The target is a class E sortase from Actinomycetota, a member of the enzyme family that attaches surface proteins to the bacterial cell wall. The sequence used here may cover just one domain.

Target sequence: MRARAEAGEPLGRVRMPTIGVSTVFVEGTDTDSLRSGPGHYPGTPLPGARGTVAIAGHRTTYGAPFRKLDRLRRGHRVQVETSYGRFTYTVERIQIVAPTALWVTRRVGHDRLVLTACHPLYSAAQRIVVFARLTGSKPR

The binder is a 78-residue helical minibinder, and it starts as: QKVTEADLYRLEDLQNSLQESKDPKERRSYAKQIKSLLNFFLANHDSSELFEADDFEALQKARARIEKEIAAIEKELQ

In silico complex, binder last:
């Protein structure tokens, strides 16, 4: 289905209507990629695939695409549109973790999207993590 | 004086450097620079276009957190 994406390559659009987000996201979580928008974690599946997909974004810089991530609640929708389909994830929980919490991207017993950002505002002391289950899929 | 986007980028760079450093003397230097920059943001909050209504409280909390980090680092250096 998908060729390997290069760092910084636009992959699609992420929308979170409840918090007013609609922005292009890119491959990669390196510094340069994240200046362009939210970035897909290399090594995790692409949106819509089985497993845990992860996307990071800035809270206060470069357009602050994830500034209001802490406003999401259980039941809110995260919509991801790519060249190969549209996928809806439904938020199940939000959690504050240490920056080194690698377990957030582990495969679990369902397909999900994990959104990450620094927490709290103006700090890198922790990460805010949103866990959302795949609840809608319209592949091309 | 007005806070600019470059000042926000500087804050982020300092926080990344602090997170990556394992040398307590380097960590102290980064943390003190973070505090200084947050004081500058707080002093210029009202005159800067970059901040939203609730950013003042967020900046105060960030300053309190970095002050605790500095104290912890200095205790480590004793």

The site is made mostly of target loops. One carries H58, T60, T61 and Y62, and another runs from P120 to A125, with C118 and R127 on strands at either end. Nearby, R67 and R71 add positive charge from helical parts of the target.

In the starting design, the binder's first helix lies against both loops, its third helix meets the P120 loop, and an acidic cluster of E52, D54 and D55 faces the two arginines. Each mutant is compared with the working design, meaning the best one so far. All structures and effects here come from computer predictions, and none has been measured.

Are Q15Y and A58H tolerated together without loss of affinity?

Prediction: No, affinity is lost. In the starting design, binder Q15 hydrogen bonds to the backbone of target Y122, while binder A58 rests against target L121 and Y122. With rings at both positions, the model cannot place the binder with confidence. Crowding against the loop is a plausible cause, though either swap could be responsible. Neither is kept.

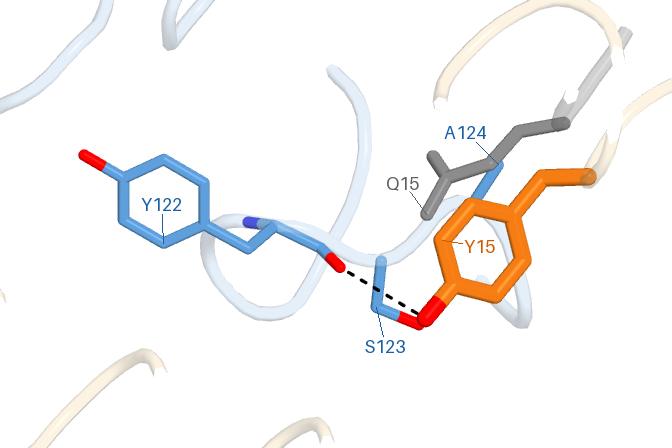
Q15Y beside target Y122, S123 and A124, with the old side chain in gray, the new one in orange and target residues in blue. Here and below, any dashes link polar atoms that lie close in one sampled model; a bond that most other predictions lack is treated as absent in the text.

Does L8F improve binding to the target?

Prediction: No, binding is about the same. L8, in the binder's first helix, only grazes target T60, T61 and Y122. Phenylalanine reaches far enough to lie against Y122, but binder F51 loses its own contact with that tyrosine, and binder E12 loses its hydrogen bond to target T61. The gain and the losses may simply cancel, and the working design keeps its leucine.

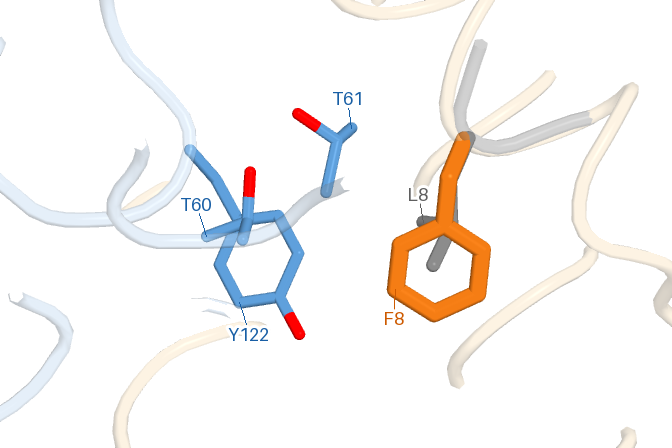
L8F with target T60, T61 and Y122.

Will the target be bound less tightly after L8K and N16F?

Prediction: No, more tightly. Lysine turns the glancing contact at binder position 8 into a hydrogen bond with the backbone of target T60, a natural pairing for an amine on a long side chain. Farther along the helix, N16 has no stable partner, whereas F16 settles onto target C118 and A124, small residues that a flat hydrophobic ring can cover. Binder Q19 also picks up a contact with target P99. The credit cannot be divided between the swaps, and both enter the working design.

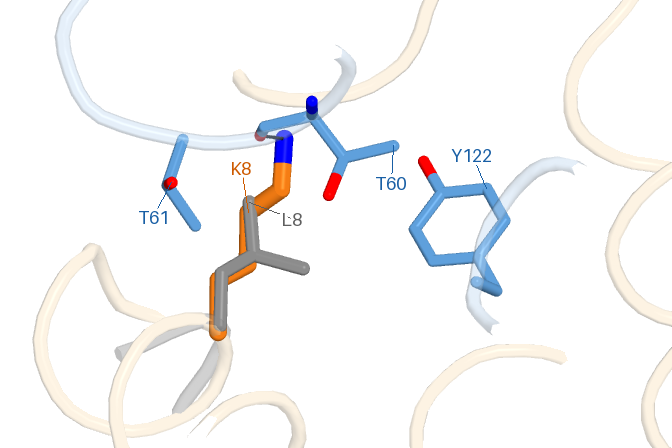
L8K with target T60, T61 and Y122.

Is the mutant with E12P and F16L a stronger or weaker binder than the working design?

Prediction: Much weaker. Binder E12 normally hydrogen bonds to target H58 and T61, and F16 covers target C118 and A124. The mutant has no reliable docked structure. Proline cannot make glutamate's hydrogen bonds and tends to distort a helix, while leucine offers less surface than phenylalanine. Either could contribute, and both swaps are dropped.

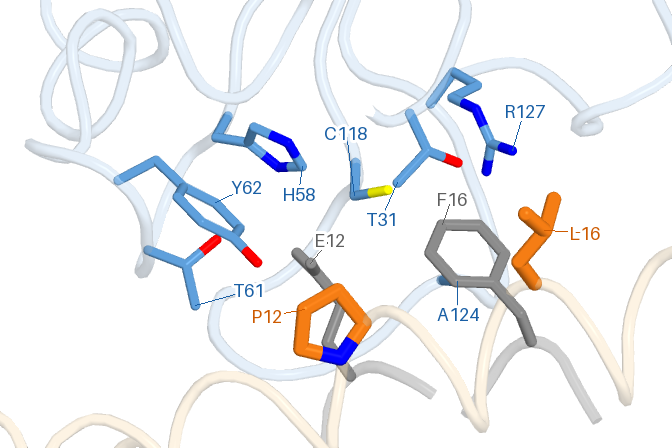
E12P and F16L amid target H58, T61, Y62, C118, A124 and R127.

Can the binder take D54A without losing affinity?

Prediction: No, affinity falls. D54, in the binder's third helix, forms salt bridges with target R67 and R71. Alanine holds on to neither, and nearby binder E52 also lets go of R67. The acidic cluster seems to work as a unit against this positive patch, so removing one charge may unsettle a neighbor. D54 stays.

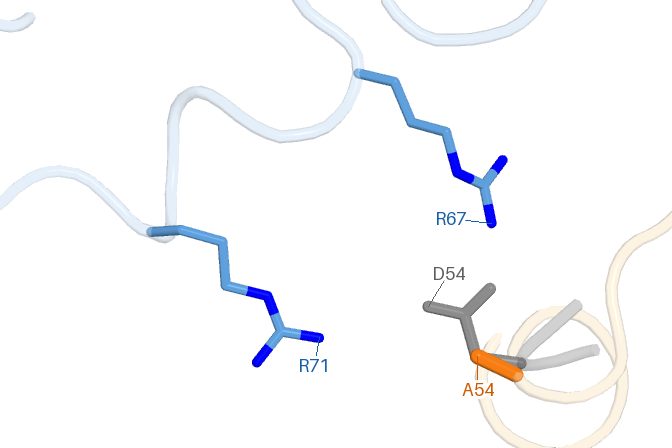
D54A opposite target R67 and R71.

Do F16A and A58R add up to an improvement in binding?

Prediction: No, a large regression. Alanine at binder position 16 removes the ring that covers target C118 and A124. At position 58, a long, positive side chain replaces a methyl group tucked against target L121 and Y122, not far from the target's arginines. The model finds no convincing placement, so lost packing, crowding and charge repulsion all remain possible explanations. The working design is unchanged.

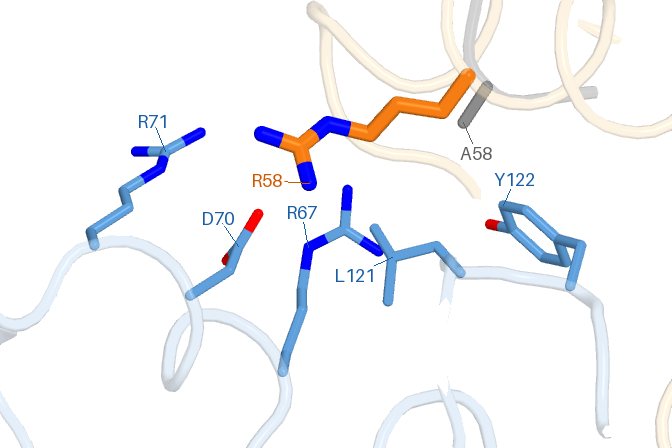
A58R near target R67, D70, R71, L121 and Y122.

Do Q19E and E52D loosen the hold on the target?

Prediction: No, they tighten it. Binder Q19 lies against target P99, whereas E19 only brushes P99 and A124. In the binder's loop, the shorter D52 keeps the salt bridge to target R67 but gives up the packing that E52 has there, and binder D54 stops pairing with R67. These contacts do not explain the gain, although added negative charge near target R127 might help. Both swaps are carried forward.

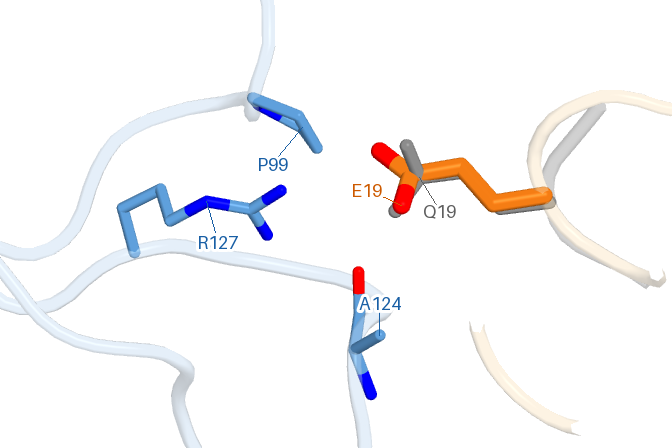
Q19E near target P99, A124 and R127.

Does F51N make a stronger or a weaker binder?

Prediction: A much weaker one. F51 sits in the binder loop ahead of the third helix and leans on target Y122, while the smaller, polar asparagine makes no lasting contact with the target. That may not be the whole story, since the L8F mutant loses the same contact at no net predicted cost. The ring may also support the binder's own fold. F51 is retained.

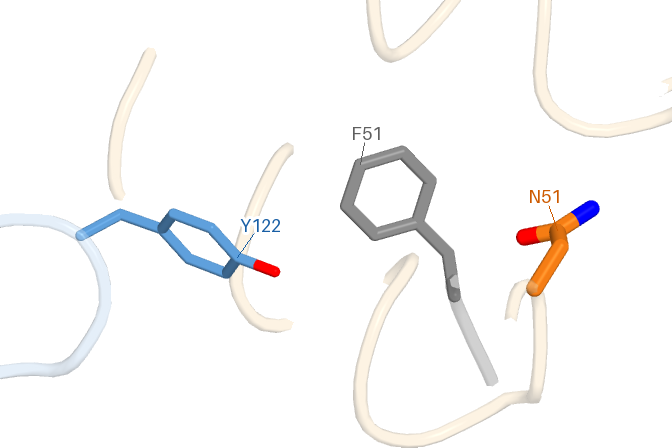
F51N with target Y122.

Is Q15L tolerated without loss of affinity?

Prediction: Yes, and affinity even improves. In the working design, binder Q15 hydrogen bonds to the backbone of target Y122 and touches S123. Leucine gives up the hydrogen bond and fits against both residues, while binder F51 and D55 stop packing against Y122. A hydrophobic side chain of moderate size appears to suit this spot, perhaps because it is easier to bury than a polar amide. L15 joins the working design.

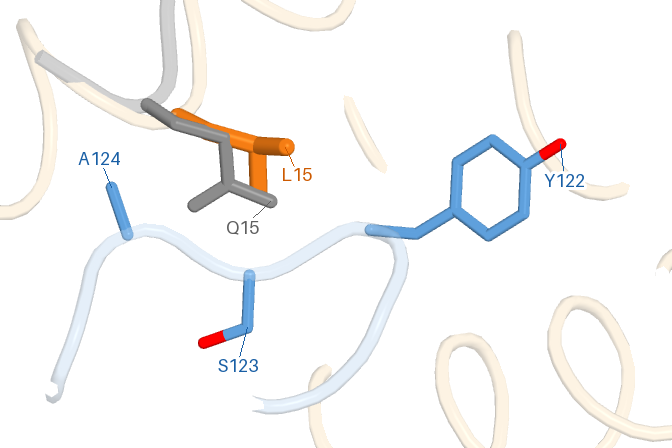
Q15L against target Y122, S123 and A124.

Does the mutant carrying K8D and Y9L bind the target better?

Prediction: No, far worse. The short, negative D8 cannot reproduce lysine's hydrogen bond to the backbone of target T60, and merely skims T60, T61 and Y122. L9 still meets target T61 and Y62, as Y9 does, though with a smaller side chain. Across the interface, binder D52 loses its salt bridge to target R67. The lost polar contacts are a reasonable explanation, but the missing aromatic ring may matter too. Neither swap is adopted.

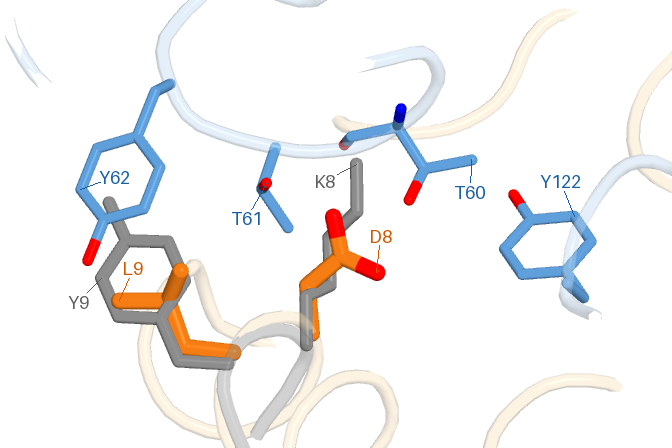
K8D and Y9L with target T60, T61, Y62 and Y122.

Will the target be held less tightly after K8E and L11E?

Prediction: Yes, far less tightly. Binder K8 donates a hydrogen bond to the backbone of target T60, and L11 sits against target Y122. With glutamate at both positions, the model settles on no trustworthy complex. Losing the donor and pushing a charge into a hydrophobic contact could each be costly, especially with binder E12 already close by. K8 and L11 remain.

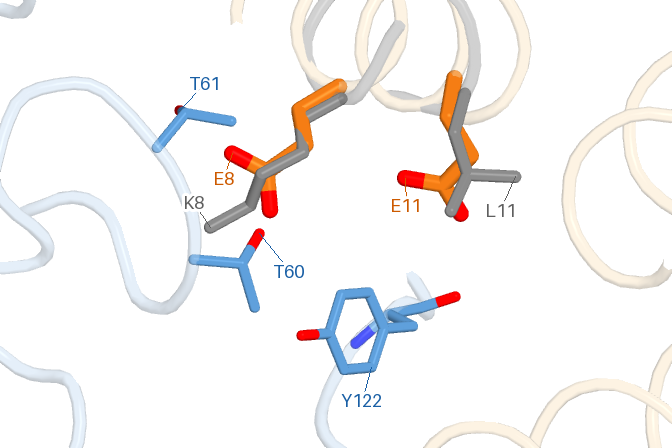
K8E and L11E near target T60, T61 and Y122.

Is the D46E mutant stronger or weaker than the working design?

Prediction: Neither, it is about on par. Position 46 lies in the binder's second helix, and neither acid makes a consistent contact with the target. The swap preserves the charge and adds a single carbon away from the interface, which fits the lack of effect. It is not carried forward.

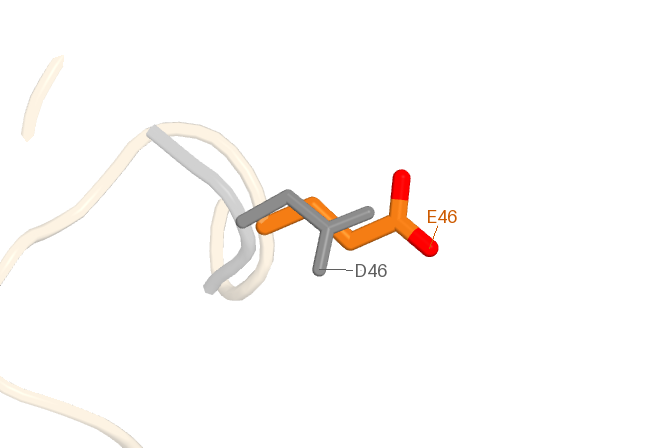
D46E, with no target residue close enough to be drawn.

Does affinity survive E19M and R65H?

Prediction: No, it drops sharply. In the working design, binder E19 now rests on target A124 and A125. R65, in the third helix, lies along target P120 and hydrogen bonds to the backbone of L121. Methionine removes the charge at one site, and histidine lacks arginine's reach at the other. With no dependable docked structure, their effects cannot be separated, and both are set aside.

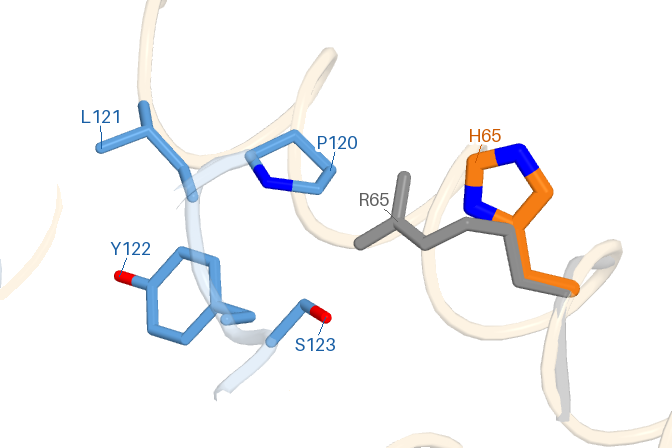
R65H, with the mutant laid onto the earlier design's pose, beside target P120, L121, Y122 and S123.

Does H45F represent an improvement in binding?

Prediction: No, binding is neither better nor worse to any clear degree. Neither histidine nor phenylalanine engages the target from this position in the second helix. Elsewhere, binder D54 regains its salt bridge to target R67 and D55 packs against Y122 again, so extra contacts do not always bring a predicted gain. The working design keeps H45.

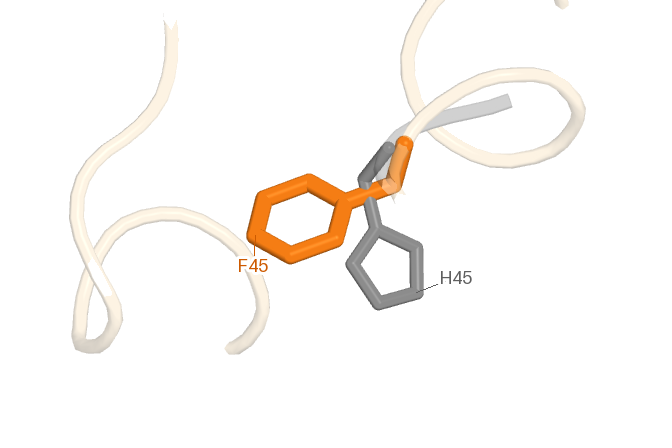
H45F, with no target residue near enough to show.

Is the target bound less tightly with Y9S and A58V?

Prediction: Yes, less tightly. Binder Y9 spreads over target T61 and Y62, and serine trades that broad contact for a hydrogen bond to Y62. V58 touches target L121 and Y122 just as alanine does, but with a bulkier, branched side chain that is less comfortable in a helix. The loss could come from either position, so Y9 and A58 both stay.

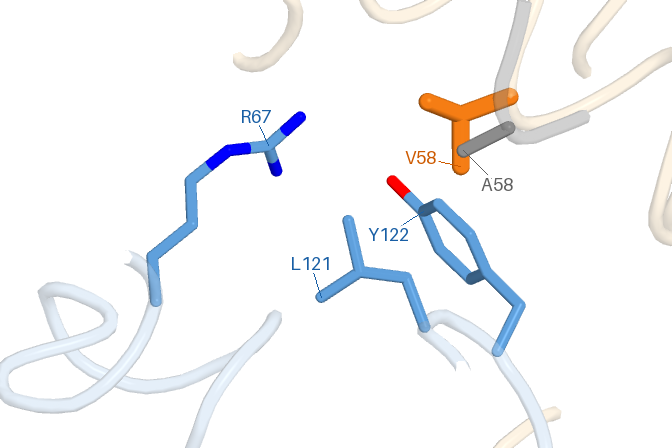
A58V with target R67, L121 and Y122.

Do K8S and F16M give a stronger or weaker binder?

Prediction: Far weaker. S8 loses the hydrogen bond to the backbone of target T60 and hardly reaches T61. M16 is hydrophobic, but only grazes target C118, A124 and R127, where phenylalanine sits firmly on the first two. Length may count at position 8 and a flat ring at position 16, though this pair cannot say which matters more. Both swaps are discarded.

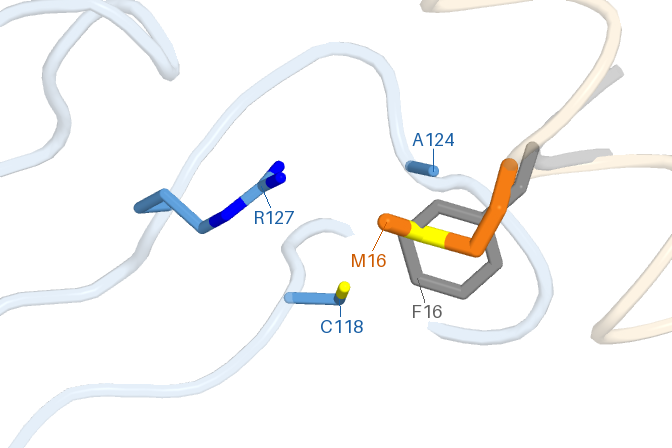
F16M near target C118, A124 and R127.

Are K8P and A62S tolerated without a cost in affinity?

Prediction: No, the cost is large. Proline loses the hydrogen bond from binder K8 to target T60, retains only a faint touch on T61, and may disturb the first helix. In the third helix, S62 turns alanine's marginal contact with target Y122 into a hydrogen bond to its backbone, and binder D55 packs against Y122 again. Whatever those additions are worth, they do not rescue the mutant, and neither swap is kept.

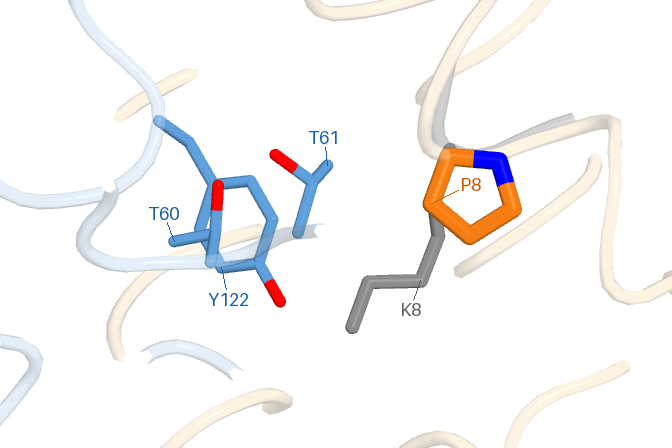
K8P with target T60, T61 and Y122.

Does R65T improve on the working design's binding?

Prediction: No, it is a large step back. Threonine makes no steady contact with the target, losing both arginine's packing on P120 and its hydrogen bond to the backbone of L121. Binder E19 shifts from target A124 to P99 and forms a salt bridge with R127, and F51 returns to target Y122, but these changes fail to compensate. As a single swap, this points directly to R65 as an anchor, and the arginine stays.

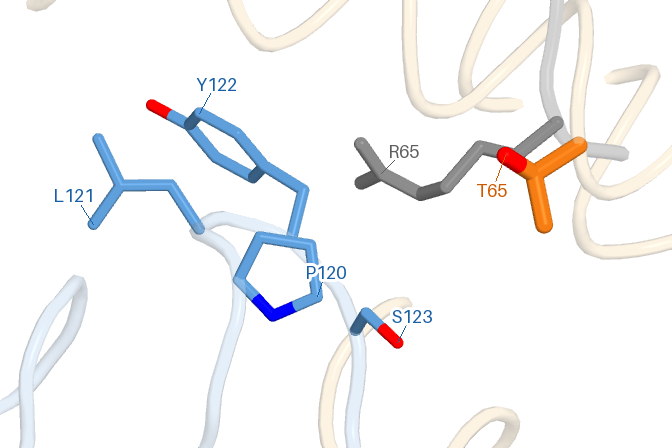
R65T beside target P120, L121, Y122 and S123.

Will R65E leave the target less tightly bound?

Prediction: Yes, much less tightly. Glutamate is longer than threonine, yet it also loses the contacts with target P120 and L121, and binder E19 and F51 rearrange in the same way. Because neutral and negative replacements both fare badly, the likely cause is the absence of arginine's long side chain and hydrogen-bond donors. R65 is kept.

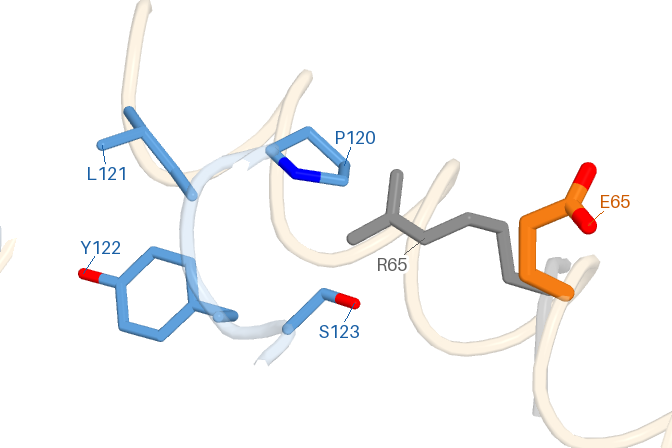
R65E beside target P120, L121, Y122 and S123.

The best design overall is the working design reached with Q15L, which carries L8K, Q15L, N16F, Q19E and E52D. It is predicted to bind far better than the starting design, and its interface is modelled with confidence.

Final sequence: QKVTEADKYRLEDLLFSLEESKDPKERRSYAKQIKSLLNFFLANHDSSELFDADDFEALQKARARIEKEIAAIEKELQ

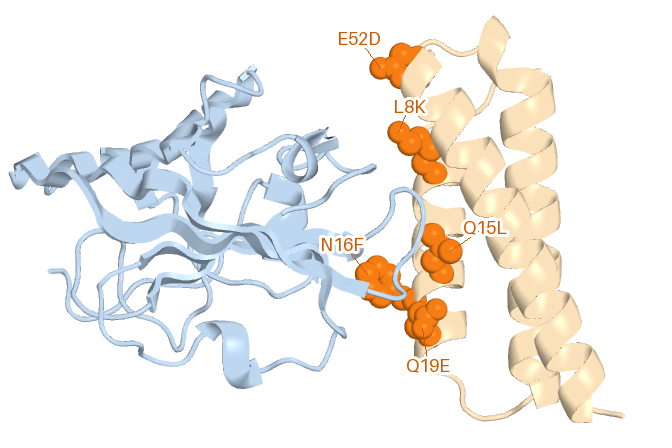
The whole final complex, with the target in pale blue, the binder in pale orange and side chains that differ from the start as orange spheres.

The predictions favor a binder that surrounds target Y122 with nonpolar side chains, here L11, L15, A58 and L59, and anchors the same loop with an arginine at binder position 65. Single swaps support leucine over glutamine at 15, arginine at 65 and phenylalanine at 51, although F51 has no steady target contact in the final model. They also support an acid at 54, which faces target R71 while D52 and D55 pair with R67.

The remaining preferences rest on paired swaps and are less certain. Along the binder's first helix, the predictions favor lysine at 8 to reach the backbone of target T60, an aromatic ring at 9 over T61 and Y62, glutamate at 12 for H58 and T61, phenylalanine at 16 over C118 and A124, and glutamate at 19 beside A124 and A125. They argue against proline in this helix, acidic or very short side chains at 8, a charge at 11, smaller side chains at 16 and anything bulkier than alanine at 58. The swaps at 45 and 46, away from the target, make little predicted difference.